# Reshaping a minibinder against a SnoaL-like domain protein

Target, a SnoaL-like domain protein from an unclassified Amycolatopsis: METVAEQFNARINAHDLTGLGRLMSDDHRFVDTGGNVVAGKRACLAAWSEFFVAFPEYRNVVDSVTTEGSRISITGHSICPGHPALEGPARWTAVISADELVAEWHVQQG

Starting minibinder, 82 residues: MERSEDFLDLIAEVIRFALHFRAQFISRGIEANVRIFADGDSVTLTIKNGDDELDATVDEDNVREVLEELYEFFERIAERSQ

This is the structural model for those sequences.
């Protein structure tokens, strides 16, 4: 059975904005190690929309999944042909709400 | 009419604009730190590149001015980074 974090990642790989929105809490936040923060579900969906337009071949490859309480971490790597700045080892952490929605999506790359 | 002047639609327009340019910078290897806080009734954004910084609080009265500032800020960084 896939975790909600794995479902969220599958929606990223499918470029499925409707599916992503279904899995997000209303106060959803995106955070990465570059200091980028996007707070709010509508803002995050707009960000994914622009990202998918800019990088249509982007996808995340899952190697392992670890769960600790309300946090689910996925280790793997990203692929995006022609865009080496977006490629390489990564860790994605989903913070899960009591309603089993993704409240936060954190990206650690490198 | 609330739907045609919905604050959320305004937020989405500004956010889409800022992140469109961030995506272009990623493609060119140009670093830009973007922070957008759009929860509740406030929308703030901060964009940094080195020592250059743009801070804005967006409302219905200033959205066009913020979009122009964003455009000029990103154009300046893009020209400098060629």
């Amino acid at each position: 059975m896939e975790t909600v974090a794995e479902q969220f990642n599958a929606r990223i790989n499918a470029h499925d904005l409707t599916g992503l929105g279904r899995l997000m809490s209303d106060d959803h936040r995106f955070v990465d190690t570059g200091g980028n923060v996007v707070a709010g579900k509508r803002a995050c969906l707009a960000a994914w929309s622009e990202f998918f337009v800019a990088f249509p071949e982007y996808r995340n490859v899952v190697d392992s999944v670890t769960t600790e309480g309300s946090r689910i971490s996925i280790t793997g790597h990203s692929i995006c042909p022609g865009h080496p700045a977006l490629e390489g080892p990564a860790r994605w952490t989903a913070v899960i709400s009591a309603d089993e929605l993704v409240a936060e999506w954190h990206v650690q790359q490198g | 009419m609330e739907r045609s002047e919905d604050f959320l639609d305004l937020i989405a327009e500004v956010i889409r604009f800022a992140l469109h340019f961030r995506a272009q910078f990623i493609s060119r290897g140009i670093e830009a730190n973007v922070r957008i806080f759009a929860d509740g009734d406030s929308v703030t954004l901060t964009i940094k590149n080195g020592d250059d910084e743009l801070d804005a609080t967006v409302d219905e009265d200033n959205v066009r001015e913020v979009l122009e500032e964003l455009y000029e800020f990103f154009e300046r960084i893009a020209e400098r980074s060629q």

The site had two parts. The binder's first strand paired with the target strand running from G35 to A39. Beside it, the binder's first helix lay along the target helix bearing R42, A43, A47 and E50, and reached on to F55 and L86. All structures and binding effects here were computed rather than measured, and could be mistaken.

## N33R

Binder N33, early in the first strand, hydrogen-bonded to the backbone of target G34 and G35. The prediction placed N33R about level with the starting design. Arginine rested against the same glycines, perhaps making up in surface contact for the lost hydrogen bonds. The swap was not kept.

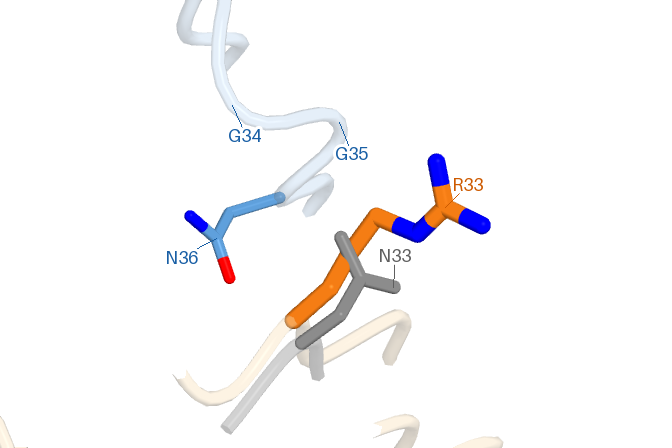
N33R near target G34, G35 and N36, with the old side chain gray, the new one orange and target residues blue. Only one of the repeated predictions is pictured each time, with dashes for its possible hydrogen bonds; the description keeps to bonds found in a majority of the models.

## D9G/A23G/R35F

In the binder helix, D9 had no regular partner and A23 touched target F55. On the strand, R35 hydrogen-bonded to the target's G35 backbone and lay against V37. Given these swaps, the model expected diminished binding. It found no reliable placement for the mutant. Glycine tends to loosen helices, a possible cause, though no swap was isolated.

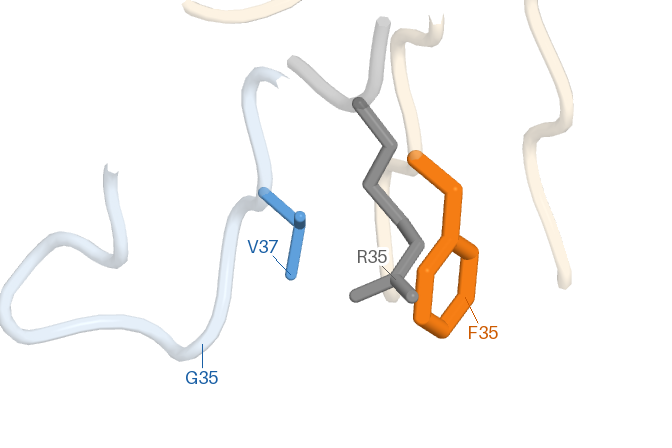
R35F beside target G35 and V37.

## R35D/I36V/D39T

This mutant replaced binder R35, which met target G35 and V37, and I36, whose backbone paired with target V37 and A39, along with D39, which had no steady contact. Predicted binding was impaired, and the docking became uncertain. Aspartate is a poor strand former and may have suited the greasy V37 badly, but the other swaps could have contributed.

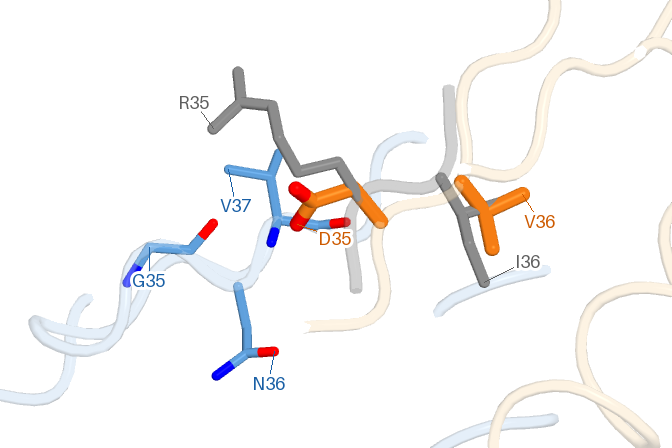
I36V and R35D with target G35, N36 and V37.

## V34H

Binder V34 used its backbone to hydrogen-bond with target N36 and V37. V34H yielded a binder predicted to grip less firmly than the working design, with no well-defined complex. Histidine has the same backbone groups, so I suspect the compact, branched valine helped hold the strand in shape for pairing.

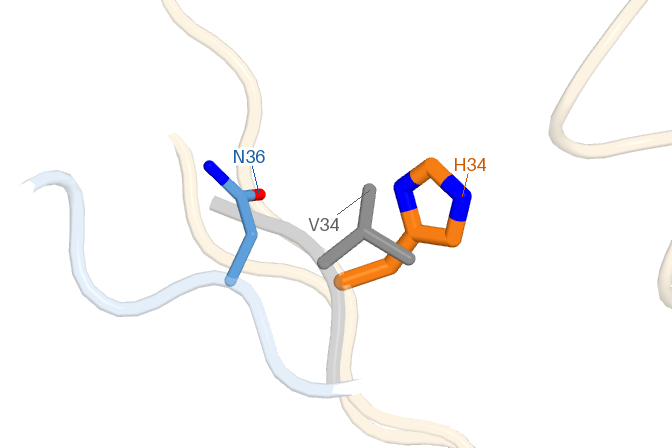
V34H next to target N36.

## I26A

Binder I26, late in the first helix, nestled against target F55 and L86. Computed binding after I26A was weaker, and the model could not settle on an arrangement. Alanine was probably too short to cover this hydrophobic patch, so the starting sequence remained the working design.

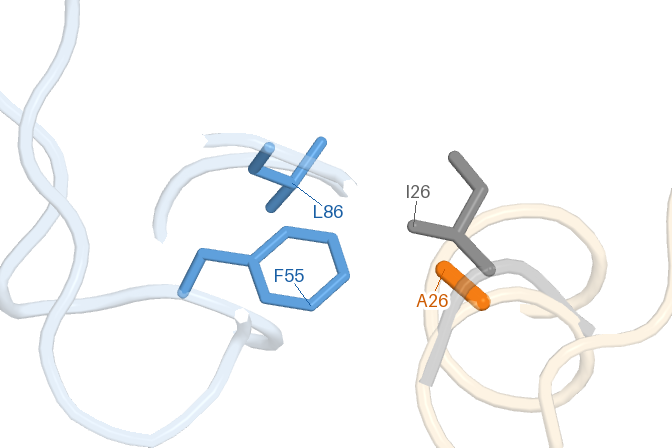
I26A facing target F55 and L86.

## R35I

Here binder R35, with its hydrogen bond to target G35 and its contact with V37, was changed alone. The binder bearing R35I was predicted to stick better than the working design, and replaced it.

Isoleucine only grazed G35 and V37. Elsewhere, binder D39 gained a salt bridge to target R29 and contact with A39, while binder N33 lost its hydrogen bond to G35. Isoleucine favors strand geometry, so it may have helped more by steadying the pairing than through its own contacts.

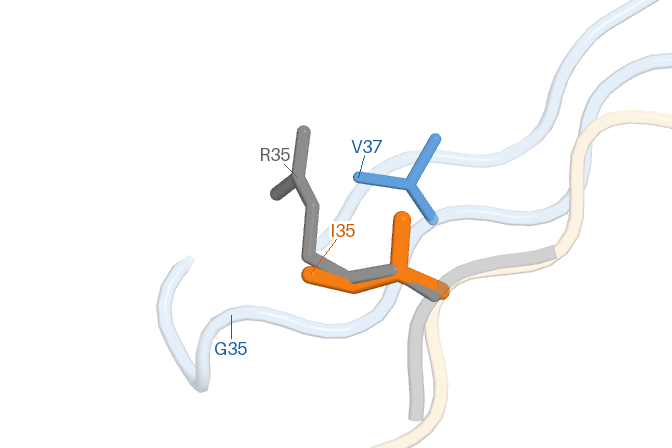
R35I alongside target G35 and V37.

## F37E/A38Q/E79R

Binder F37 lay over target V37 and A39, A38 paired with the A39 backbone, and E79, in the second helix, had no lasting target contact. The prediction put this mutant above the working design, and all three swaps were carried forward.

E37 still touched A39. Q38 kept the backbone pairing and added a hydrogen bond to the target's A43 backbone. Along the binder helix, L19 gained target A46 and H20 engaged E50 more fully, while D39 lost R29 and A39, and I36 lost target V38. Glutamine's reach toward the target helix is an attractive explanation, but the credit belongs to the set.

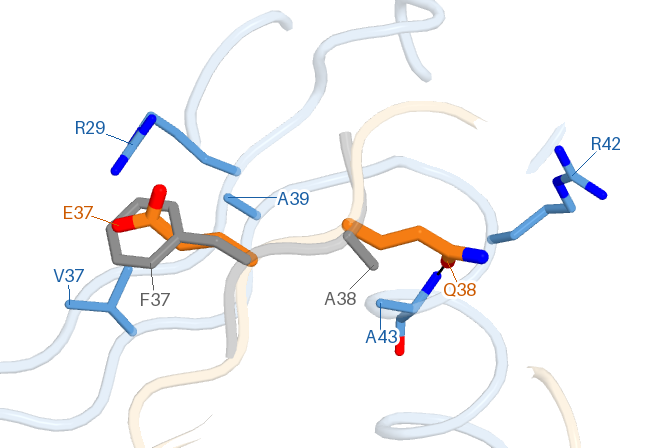
A38Q and F37E among target R29, V37, A39, R42 and A43.

## I15V/H20G/I35E

Binder I15 touched target A43, H20 lay against E50 and hydrogen-bonded to it, and I35 now rested on V37. With these swaps, the model expected greatly diminished binding and gave no trustworthy complex. The mutant shortened a hydrophobic contact, removed the histidine and put a charge beside V37, any of which might have hurt.

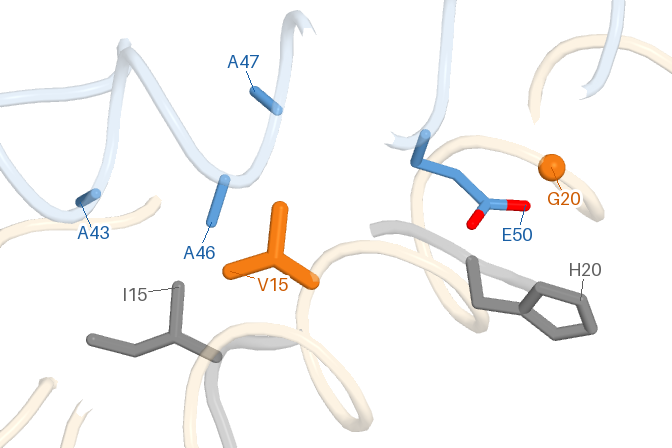
I15V and H20G opposite target A43, A46, A47 and E50.

## I26A/I36M/Q38R

Binder I26 covered target F55 and L86, I36 paired with V37 and A39, and Q38 bonded to the backbone of A39 and A43. Predicted binding was severely impaired, with no dependable docking. I26A had already been unfavorable alone, so the other swaps could not be judged separately.

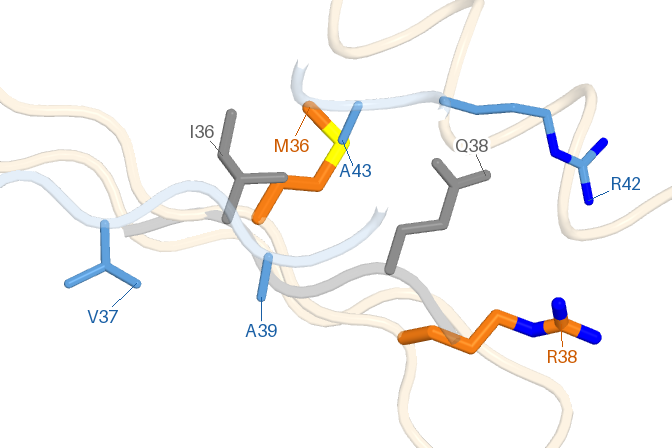
I36M and Q38R near target V37, A39, R42 and A43.

## R22V/V34S/Q38Y

Binder R22 reached from the helix to hydrogen-bond with target N36. V34 held N36 and V37 through its backbone, and Q38 held A39 and A43. The swaps yielded a binder predicted to grip far less firmly, and its position was unresolved. Valine cannot supply arginine's hydrogen bond, and serine favors strands less than valine, so several weaknesses may have combined.

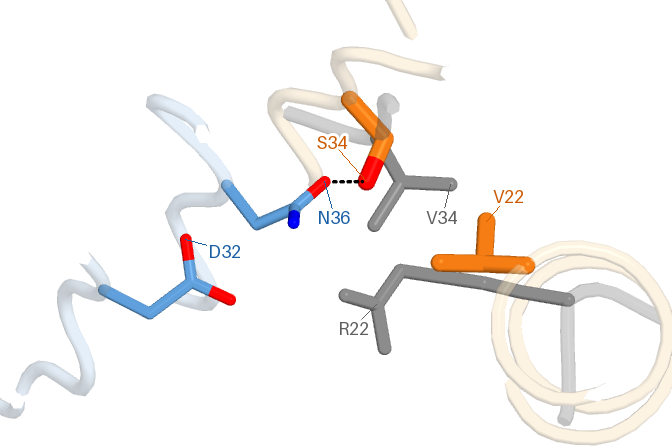
V34S and R22V with target D32 and N36.

## R22Q/E37D/Q38R

This mutant altered binder R22, the partner of target N36, together with E37, which touched A39, and Q38, which bonded to A39 and A43. Computed binding was much weaker, and no convincing complex emerged. The shorter side chains may have fallen short, or R38 may have sat poorly near target R42. The combination left that open.

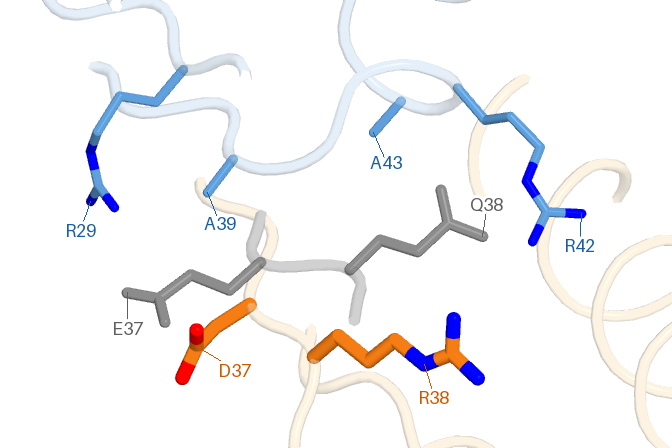
Q38R and E37D near target R29, A39, R42 and A43.

## R22L/A32P/N33F

Binder R22 hydrogen-bonded to target N36, while A32, in a loop, brushed N36, and N33 now only skimmed G34 and N36. The mutant was predicted to stick far worse than the working design.

L22 had no stable partner, P32 still brushed N36, and F33 leaned on G35. Binder L19 also lost target A46. Losing the arginine's hydrogen bond would fit the other mutants at 22, although that position was never changed alone.

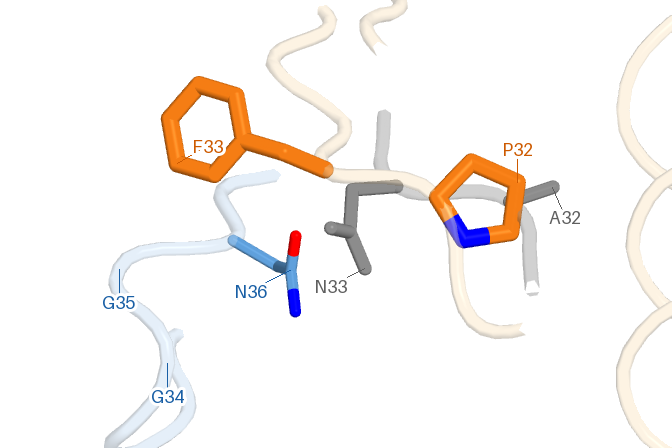
N33F and A32P beside target G34, G35 and N36.

## L8F

Binder L8, early in the first helix, had touched target R42 at the start but no longer did so consistently. The prediction placed L8F far below the working design.

F8 lay against R42 and made a hydrogen bond to it involving the backbone. Binder I36 regained target V38, while L19 lost A46 and S27 lost F55. The larger ring may have shifted the helix, and the added contacts evidently did not compensate.

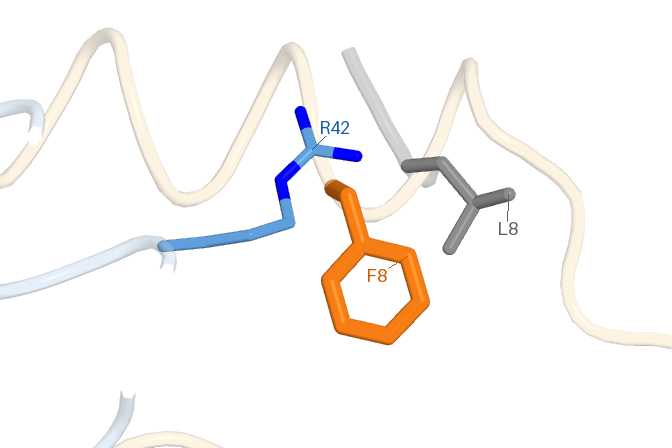
L8F next to target R42.

## D41N

Binder D41 sat in the loop after the first strand, without a persistent target contact. Given D41N, the model expected sharply diminished binding. Asparagine found no partner either, and binder L19 lost target A46. The contacts did not explain so large an effect.

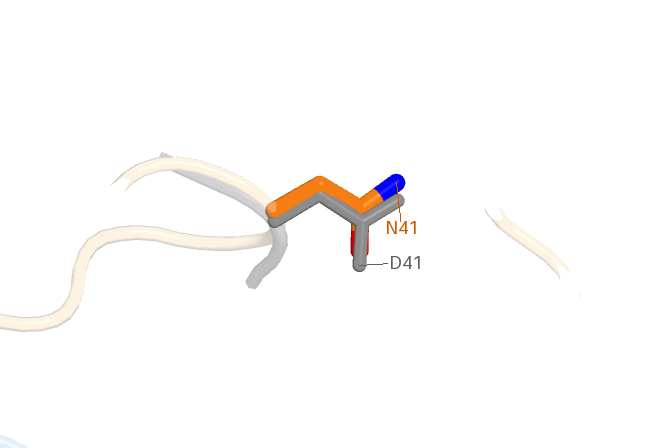
D41N, with no target residue close enough to be drawn.

## H20G/N33R/N49G

Binder H20 engaged target E50, N33 skimmed G34 and N36, and N49, in the second strand, had no regular partner. Predicted binding was badly impaired, and the mutant could not be placed reliably. N33R had been roughly neutral in the starting design, which pointed tentatively to the glycines, through loss of the E50 bond or a looser fold.

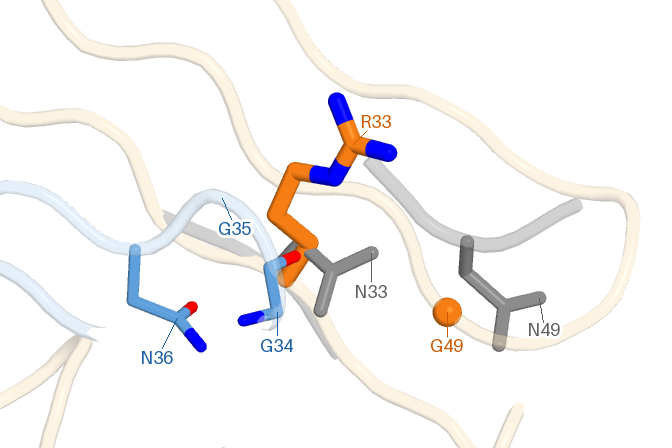
N33R and N49G, shown with target G34, G35 and N36.

## L19I

Binder L19, midway along the first helix, touched target A46, A47 and E50. L19I yielded a binder predicted to grip more firmly than the working design, and it was kept.

I19 retained A47 and E50, while binder I15 spread onto A46 and A47 and L8 returned to R42. Binder S27 lost its contact with F55. Moving the side-chain branch closer to the backbone probably let the helices settle together differently. L19 had also lost A46 in several poorer mutants, so that loss alone was unlikely to explain them.

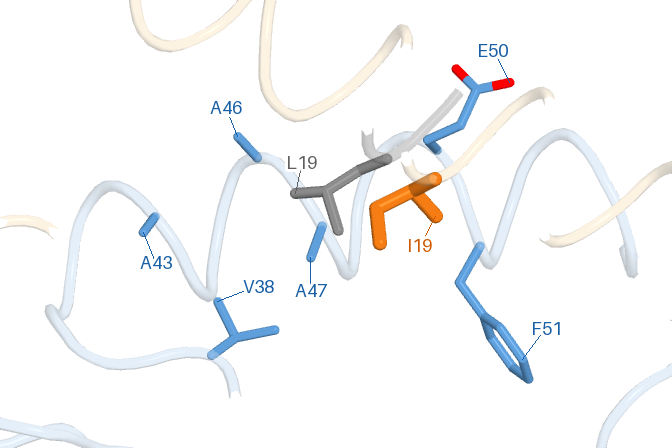
L19I among target V38, A43, A46, A47, E50 and F51.

## L19I/R35I/F37E/A38Q/E79R

The best design overall carried these five swaps. It was predicted to bind far better than the start, with a confidently modelled interface.

Final sequence: MERSEDFLDLIAEVIRFAIHFRAQFISRGIEANVIIEQDGDSVTLTIKNGDDELDATVDEDNVREVLEELYEFFERIARRSQ

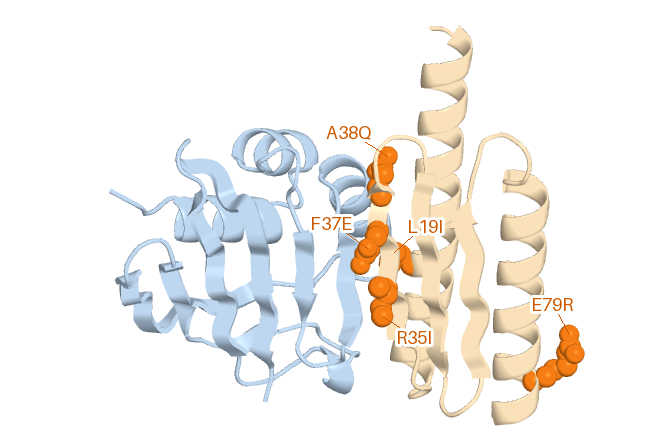
The final complex, with the target pale blue, the binder pale orange and side chains that differ from the start as orange spheres.

## What the target wants

The predictions favored a binder strand, positions 34 to 38, paired with the backbone of target N36, V37 and A39. Branched hydrophobic residues suited 34 and 35, and I36 lay against target V38. E37 and Q38, the latter reaching the target's A43 backbone, were supported only jointly with E79R.

On the binder helix, the predictions favored aliphatic side chains: leucine at 8 against target R42, isoleucines at 15 and 19 over the alanine-rich face, and isoleucine at 26 on F55 and L86, with A23 alongside. The retained polar links ran from binder R22, H20 and S27 to target N36, E50 and H83 respectively, though none was tested alone.

Single swaps argued against phenylalanine at 8, alanine at 26, histidine at 34 and, for unclear reasons, asparagine at 41. Combined swaps suggested, less firmly, avoiding glycine in the helix, acidic residues at 35 and arginine or tyrosine at 38.